Side-chain swaps in a nanobody against UPF0102 protein ACIAD1132

The target is UPF0102 protein ACIAD1132, with this sequence: MPDMKPVQDIHAHHLGKWAENQALNILQANGFKLVIRNFHSRVGEIDLIVAKADELIFVEVKARTLGSYAAANEVLLVSQQRKIIKTAQYFLNRYPDYQQFYCRFDVICFDFPHKIAKTVQQDFSKLRYDQQWIENAFTL

The starting nanobody, numbered sequentially rather than by an antibody scheme, is: EVQLVESGGGQVETGGSLRLSCQASGSEPPVVVDAWFRQRPGKEREFVATISVKSNRKTYGSSVKGRFTISRDNAKSTVYLQMNSLKPEDTAVYYCYAQFEYQQSWGQGTQVTVSS

Predicted structure:
Amino acid sequence: MPDMKPVQDIHAHHLGKWAENQALNILQANGFKLVIRNFHSRVGEIDLIVAKADELIFVEVKARTLGSYAAANEVLLVSQQRKIIKTAQYFLNRYPDYQQFYCRFDVICFDFPHKIAKTVQQDFSKLRYDQQWIENAFTL
Amino acid sequence: EVQLVESGGGQVETGGSLRLSCQASGSEPPVVVDAWFRQRPGKEREFVATISVKSNRKTYGSSVKGRFTISRDNAKSTVYLQMNSLKPEDTAVYYCYAQFEYQQSWGQGTQVTVSS
């Protein structure tokens, strides 16, 4: 069997990267500075880590093309939340200067009400979408 | 739908100054934040300055702090970026940005070129 990714995986990757960039723009426009992007640990990853004053935010970014509000409302399964929390602990252990910061976990969502045509290079910024910044989406 | 239109770009020598303007038009929901971003040649878009409408707090990127000033004229729905002591590395397309409650909007960009 050839080990090739489906075409839709390629388009989902482009949308995901766009969404991460937009989320960073939102955070920076609100005075947060980027600490690190795509922080990986053995047990998971965190899309964006940002700081402002003595506050440190671990941010998960989601982009969806069809609204499944139940899946979006659960935002993250408990198992996914635990992976993000463990990854945040790895971050704090590696970068101990942040251990005195007030930490929280946020989610930034981008919801497109239509299917996105995969045959055209899309400037997602020109499409209609709804954005949400959910502060304290889950706690320790 | 909101349209953001930048103006004031152009060419200037090192050490010079420019003032960018951004005016919103169309059906405008309440603005939460106005900001300026830029895209230098071969680089991704980067943050320059922001102003919170509610608190009037201003924040700047480290490379422009002390040289650039953001301001807002609420009566005219216009945001300004005063750029002083310009350097060749400030050469970029500058974008106006507005954040609303449920969406963000970008201007078309204006070119700033700083010659040695």

All structures and outcomes here are computer predictions, and none comes from a binding measurement.

The first candidate swaps binder tyrosine 102 to aspartate in the CDR3 loop. Tyr102 has no assignable contacts, because the starting design has no reliable placement on the target. Computed binding goes down. The variant is not placed reliably either, so contacts cannot explain the decline, and the starting sequence remains the working design.

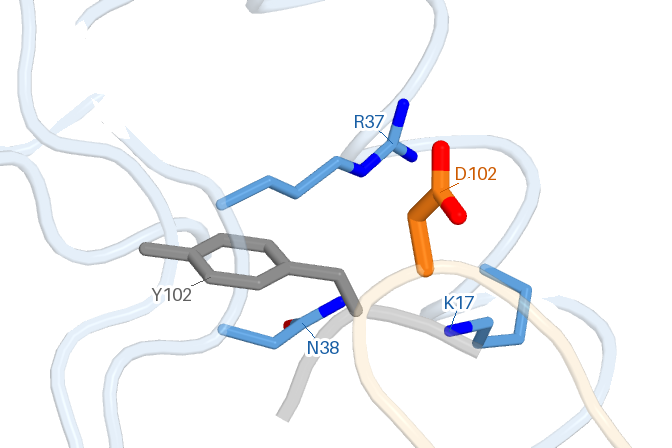
Tyrosine 102 to aspartate near target Lys17, Arg37 and Asn38, with the old binder laid onto the new pose, the old side chain gray, the new one orange and target residues blue. Here and below, any dashes link polar atoms that lie close in one sampled model; the text goes by what most predictions agree on, which may be fewer bonds.

Candidate 2 combines threonine 59 to alanine in CDR2 with glutamine 103 to glutamate in CDR3, neither original residue having a known partner. The pair lowers computed binding and is dropped. Removing a hydroxyl and adding a negative charge leaves the pose uncertain, and the two effects cannot be separated.

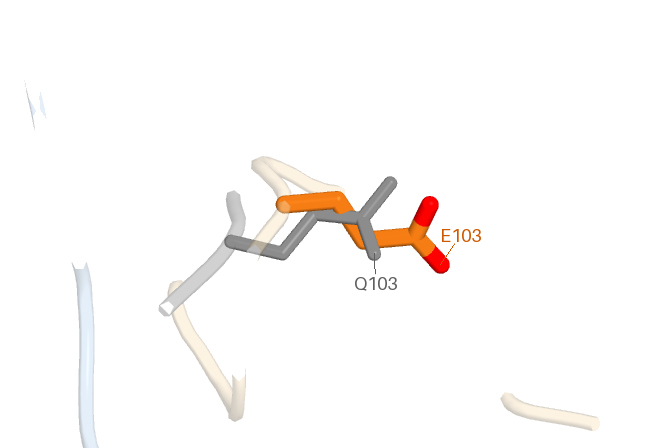
Glutamine 103 to glutamate, with no target residue close enough to draw.

In candidate 3, binder tyrosine 97 to arginine replaces an aromatic ring at the base of CDR3, again without established contacts. Computed binding falls, and the swap is discarded. The long, positively charged side chain yields no dependable pose from which to read a cause.

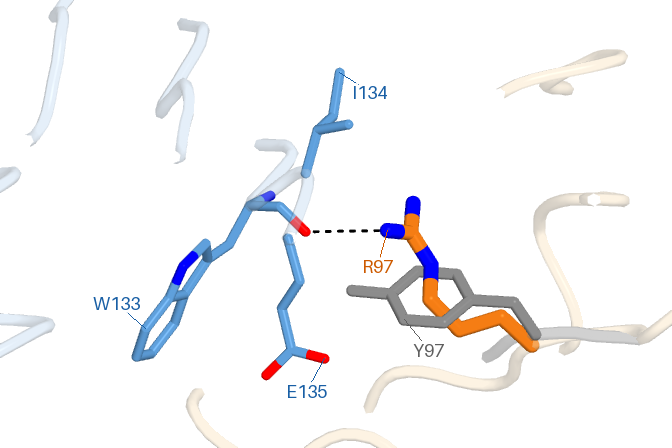
Tyrosine 97 to arginine, overlaid on the new pose near target Trp133, Ile134 and Glu135.

Candidate 4 enlarges two CDR1 residues with no defined target contacts, valine 33 to histidine and alanine 35 to leucine. Here computed binding goes down, so neither is kept. The added bulk does not settle the nanobody on the target, and the reason for the loss is unclear.

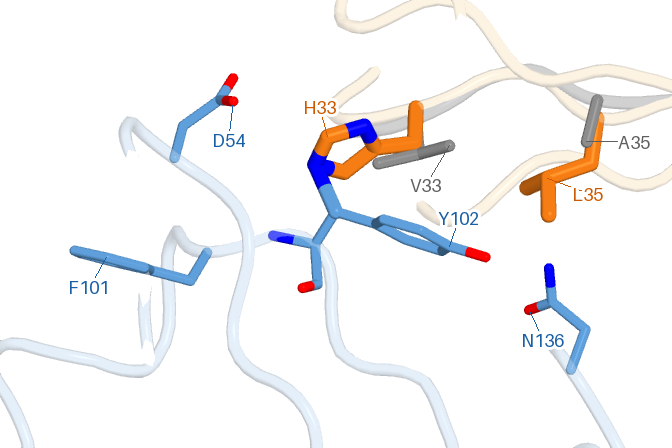
Valine 33 to histidine and alanine 35 to leucine, overlaid on the new pose near target Asp54, Phe101, Tyr102 and Asn136.

Candidate 5 returns to the unplaced CDR3 loop with tyrosine 102 to arginine. Computed binding goes up, and this becomes the working design. A credible pose appears, in which binder Arg102 rests against target Asp130 and forms a backbone-to-backbone hydrogen bond with target Gln131, both in a strand. Any residue but proline could offer the same backbone groups, so the gain probably comes from the positive side chain suiting acidic Asp130. That reading also fits the poorer result with aspartate here.

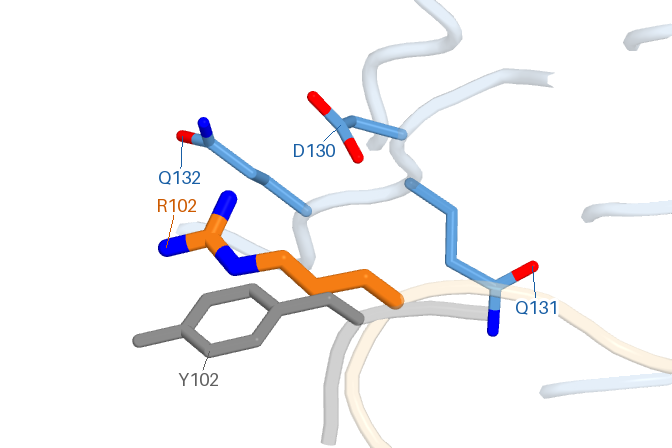
Tyrosine 102 to arginine, with target Asp130, Gln131 and Gln132.

Two binder arginines change in candidate 6: arginine 57 to glutamine and arginine 102 to alanine. Arg57, in CDR2, lies near the like charge of target Lys52, while Arg102 touches target Asp130 and Gln131. Computed binding drops sharply, and both arginines stay. The pose is no longer reliable. Easing a repulsion at position 57 would be expected to help, which makes the loss of Arg102 the likelier cause, although the pairing prevents a firm assignment.

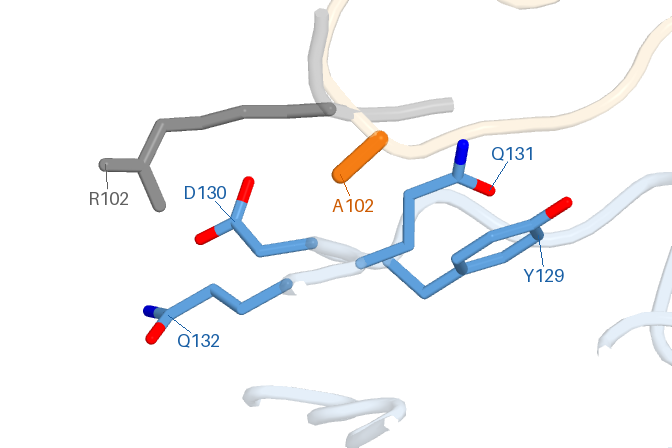
Arginine 102 to alanine, overlaid on the earlier pose with target Tyr129, Asp130, Gln131 and Gln132.

Candidate 7 pairs valine 33 to proline with glutamine 103 to threonine. Binder Val33 sits against Ala29 in a target helix, and binder Gln103 hydrogen bonds to the backbone of target Leu127 while lying against Tyr129. The result is a large fall in computed binding, and the pair is rejected. No trustworthy pose remains. Proline restricts the backbone and threonine has less reach than glutamine, so either could be responsible.

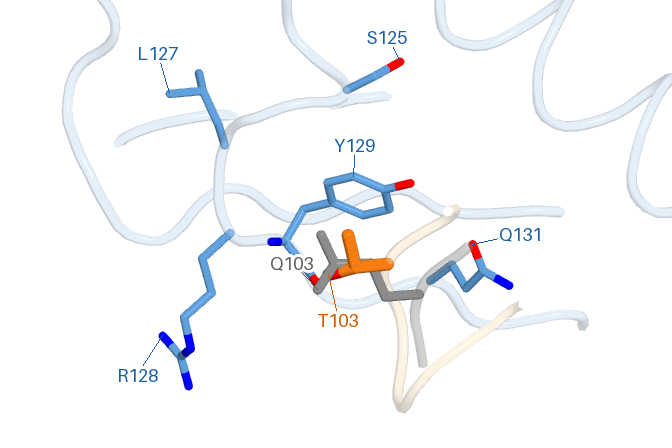
Glutamine 103 to threonine, overlaid on the earlier pose with target Ser125, Leu127, Arg128, Tyr129 and Gln131.

The swaps in candidate 8 are threonine 50 to valine and glutamine 104 to leucine. Thr50, in CDR2, touches target Ala29 and hydrogen bonds to its backbone, while Gln104, in CDR3, hydrogen bonds to target Gln131. Computed binding goes far down, leaving the working design unchanged. The variant cannot be placed with confidence. Valine resembles threonine in shape but lacks its hydroxyl, and leucine lacks glutamine's amide, so the loss may reflect either missing hydrogen bond.

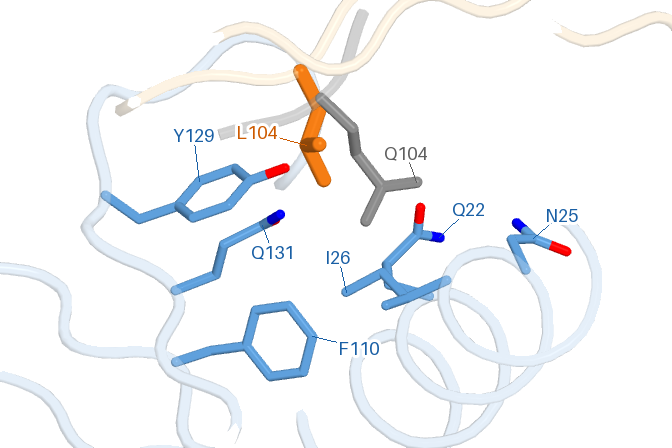
Glutamine 104 to leucine, overlaid on the earlier pose with target Gln22, Asn25, Ile26, Phe110, Tyr129 and Gln131.

Candidate 9 carries valine 32 to isoleucine and glutamine 104 to valine. Val32, in CDR1, has no consistent target contact, whereas Gln104 has its hydrogen bond to target Gln131. Computed binding rises, and both swaps enter the working design. Ile32 makes no lasting contact either, but Val104 now lies against Ile26 of the target helix. A compact nonpolar group plausibly suits that neighbor, though an indirect contribution from Ile32 is possible. The Gln104 hydrogen bond appears dispensable, shifting suspicion in the previous candidate toward position 50 or the size of leucine.

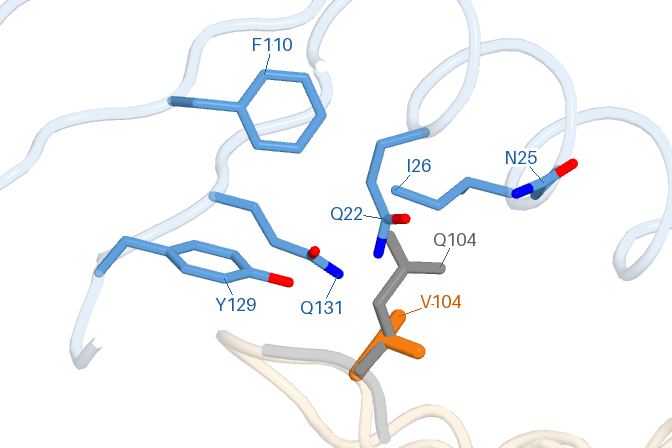
Glutamine 104 to valine, with target Gln22, Asn25, Ile26, Phe110, Tyr129 and Gln131.

Candidate 10 tests tyrosine 97 to aspartate together with glutamine 103 to threonine. Binder Tyr97 now leans on target Ala29, and Gln103 hydrogen bonds to target Arg128 and the Leu127 backbone while touching Tyr129. A steep decline in computed binding follows, and neither swap is retained. The placement becomes uncertain. A short, charged side chain is probably a poor substitute for a ring against the methyl group of Ala29, but Thr103 may share the blame.

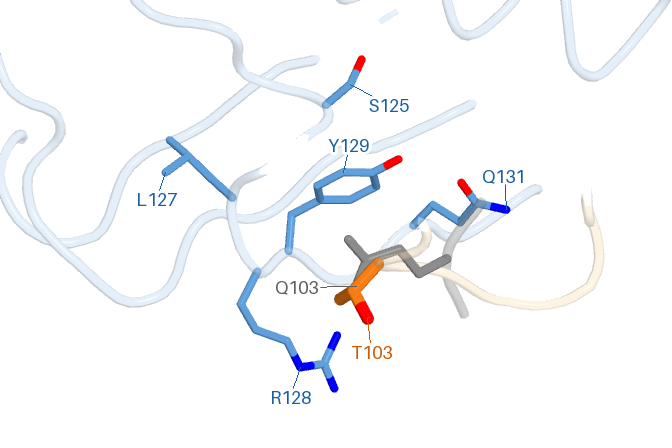
Glutamine 103 to threonine, overlaid on the earlier pose beside target Ser125, Leu127, Arg128, Tyr129 and Gln131.

In candidate 11, CDR3 receives glutamate 101 to lysine and valine 104 to alanine. Glu101 only grazes target Gln131, and Val104 contacts target Ile26. Computed binding goes up, making this the working design. Lys101 still just brushes Gln131, while Ala104 gives up Ile26 and lightly touches target Tyr129 and Gln131. These contacts do not explain the gain. The charge reversal may favor the approach to nearby target Asp130, or alanine may let the loop sit more easily, but neither swap is tested alone.

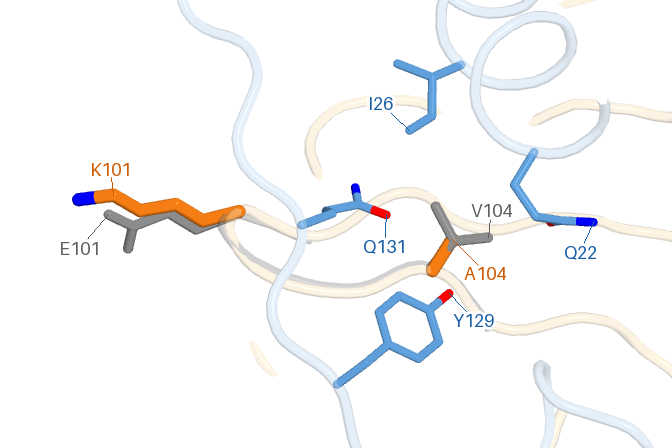
Valine 104 to alanine and glutamate 101 to lysine, with target Gln22, Ile26, Tyr129 and Gln131.

Candidate 12 joins glutamate 28 to valine in CDR1 with glutamine 103 to threonine. Glu28 has no persistent target partner, while Gln103 holds the target's Leu127 backbone and rests on Tyr129. Computed binding decreases, and the pair is set aside. Val28 also finds no steady partner, and Thr103 only skims target Tyr129 and Gln131. Elsewhere, binder framework residue Trp106 loses its hydrogen bond to target Gln22, suggesting that the disturbance spreads beyond the swapped positions.

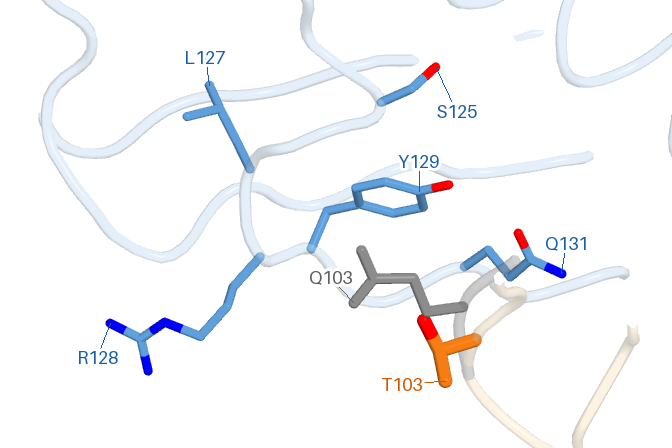
Glutamine 103 to threonine, with target Ser125, Leu127, Arg128, Tyr129 and Gln131.

Candidate 13 makes the swaps threonine 50 to isoleucine and alanine 104 to lysine. Thr50 has its contact and backbone hydrogen bond with target Ala29, and Ala104 is in slight contact with target Tyr129 and Gln131. Computed binding goes down by a wide margin, and both are discarded. No reliable pose survives. As in candidate 8, the hydroxyl at position 50 disappears while position 104 takes a bulkier residue than valine, so a lost hydrogen bond and crowding both remain plausible.

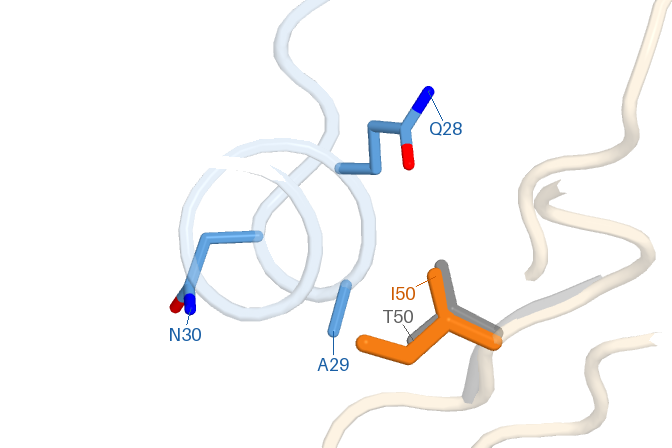
Threonine 50 to isoleucine, overlaid on the earlier pose with target Gln28, Ala29 and Asn30.

Candidate 14 applies glutamine 103 to threonine alone, at the residue that meets the target's Leu127 backbone and Tyr129 ring. This lowers computed binding, so Gln103 stays. Thr103 makes a hydrogen bond involving backbone with target Gln131, but the original contacts vanish, as does the bond from binder Trp106 to target Gln22. Threonine is probably too short to reach the target loop. This swap could account for the decline in candidate 12, and its milder effect suggests that Pro33 and Asp97 add to the large losses in candidates 7 and 10.

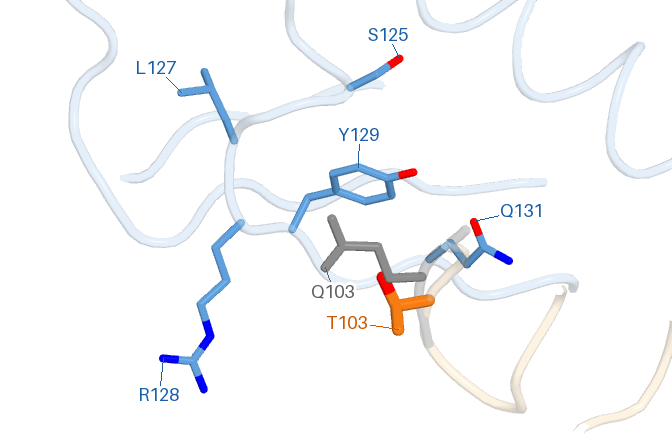
Glutamine 103 to threonine as a single swap, with target Ser125, Leu127, Arg128, Tyr129 and Gln131.

Candidate 15 couples glutamine 103 to threonine with alanine 104 to valine. Beforehand, Gln103 engages target Leu127 and Tyr129, and Ala104 grazes target Tyr129 and Gln131. Relative to the working design, computed binding is down, and neither swap is adopted. Both new residues touch Tyr129 and Gln131 only lightly, and Val104 also brushes target Ile26. That marginal contact apparently cannot replace what glutamine provides.

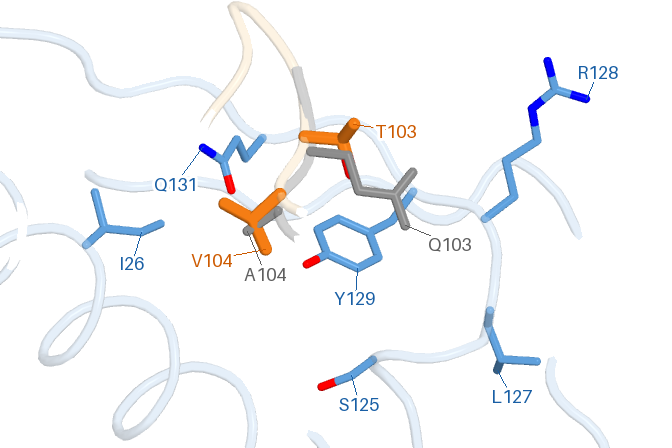
Glutamine 103 to threonine and alanine 104 to valine, with target Ile26, Ser125, Leu127, Arg128, Tyr129 and Gln131.

Candidate 16 changes only valine 33 to proline, where the binder's CDR1 presses on target Ala29. Computed binding falls steeply, and valine is retained. The nanobody loses its defined placement, so this swap alone is enough for a loss like that of candidate 7. Proline lacks a backbone amide hydrogen and constrains the chain, which probably distorts the surface presented to the target helix.

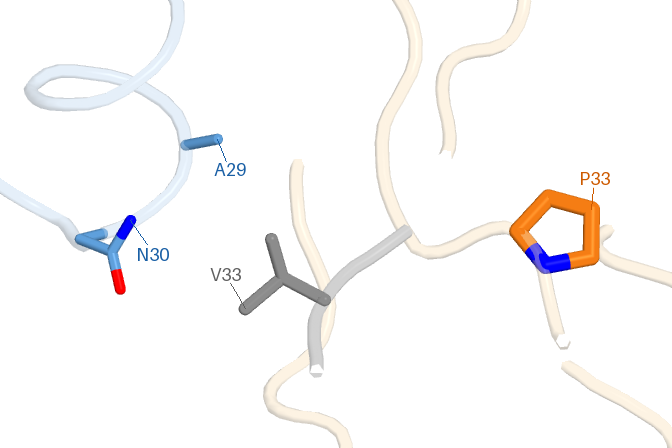
Valine 33 to proline, overlaid on the earlier pose with target Ala29 and Asn30.

The best design overall is candidate 11, which carries Ile32, Lys101, Arg102 and Ala104. Its computed binding is far above that of the starting nanobody, although its modelled interface is only moderately certain.

Its sequence is: EVQLVESGGGQVETGGSLRLSCQASGSEPPVIVDAWFRQRPGKEREFVATISVKSNRKTYGSSVKGRFTISRDNAKSTVYLQMNSLKPEDTAVYYCYAQFKRQASWGQGTQVTVSS

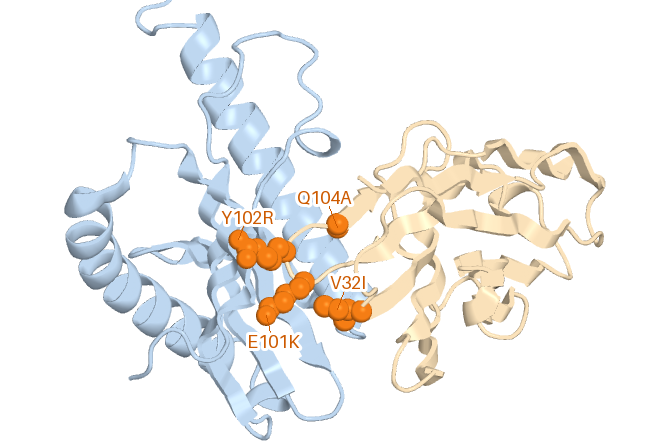
The final complex, with the target pale blue, the binder pale orange and side chains that differ from the start as orange spheres.

The predictions favor a binder that engages both the target helix from Gln22 to Asn30 and the loop and strand from Leu127 to Gln131. At the helix, binder Val33, Thr50 and Tyr97 gather around Ala29, suggesting a preference for uncharged packing plus a hydroxyl for its backbone. Binder Phe37 and Trp106 lie against target Asn25, Phe47 against Gln28, and hydrogen bonds join Trp106 to Gln22 and Gln99 to Asn30, though those four binder residues are never varied.

At the loop and strand, the clearest predicted preferences are for arginine at binder position 102, which in the final model forms a salt bridge with target Asp130 and pairs backbones with Gln131, and for the long polar glutamine at 103, which reaches Leu127 and Tyr129. A small residue at 104, and Ile32 and Lys101, are supported only by paired swaps. The predictions argue against proline at 33, aspartate at 102 and threonine at 103, and more tentatively against charge at 97, losing the hydroxyl at 50 and bulk at 104.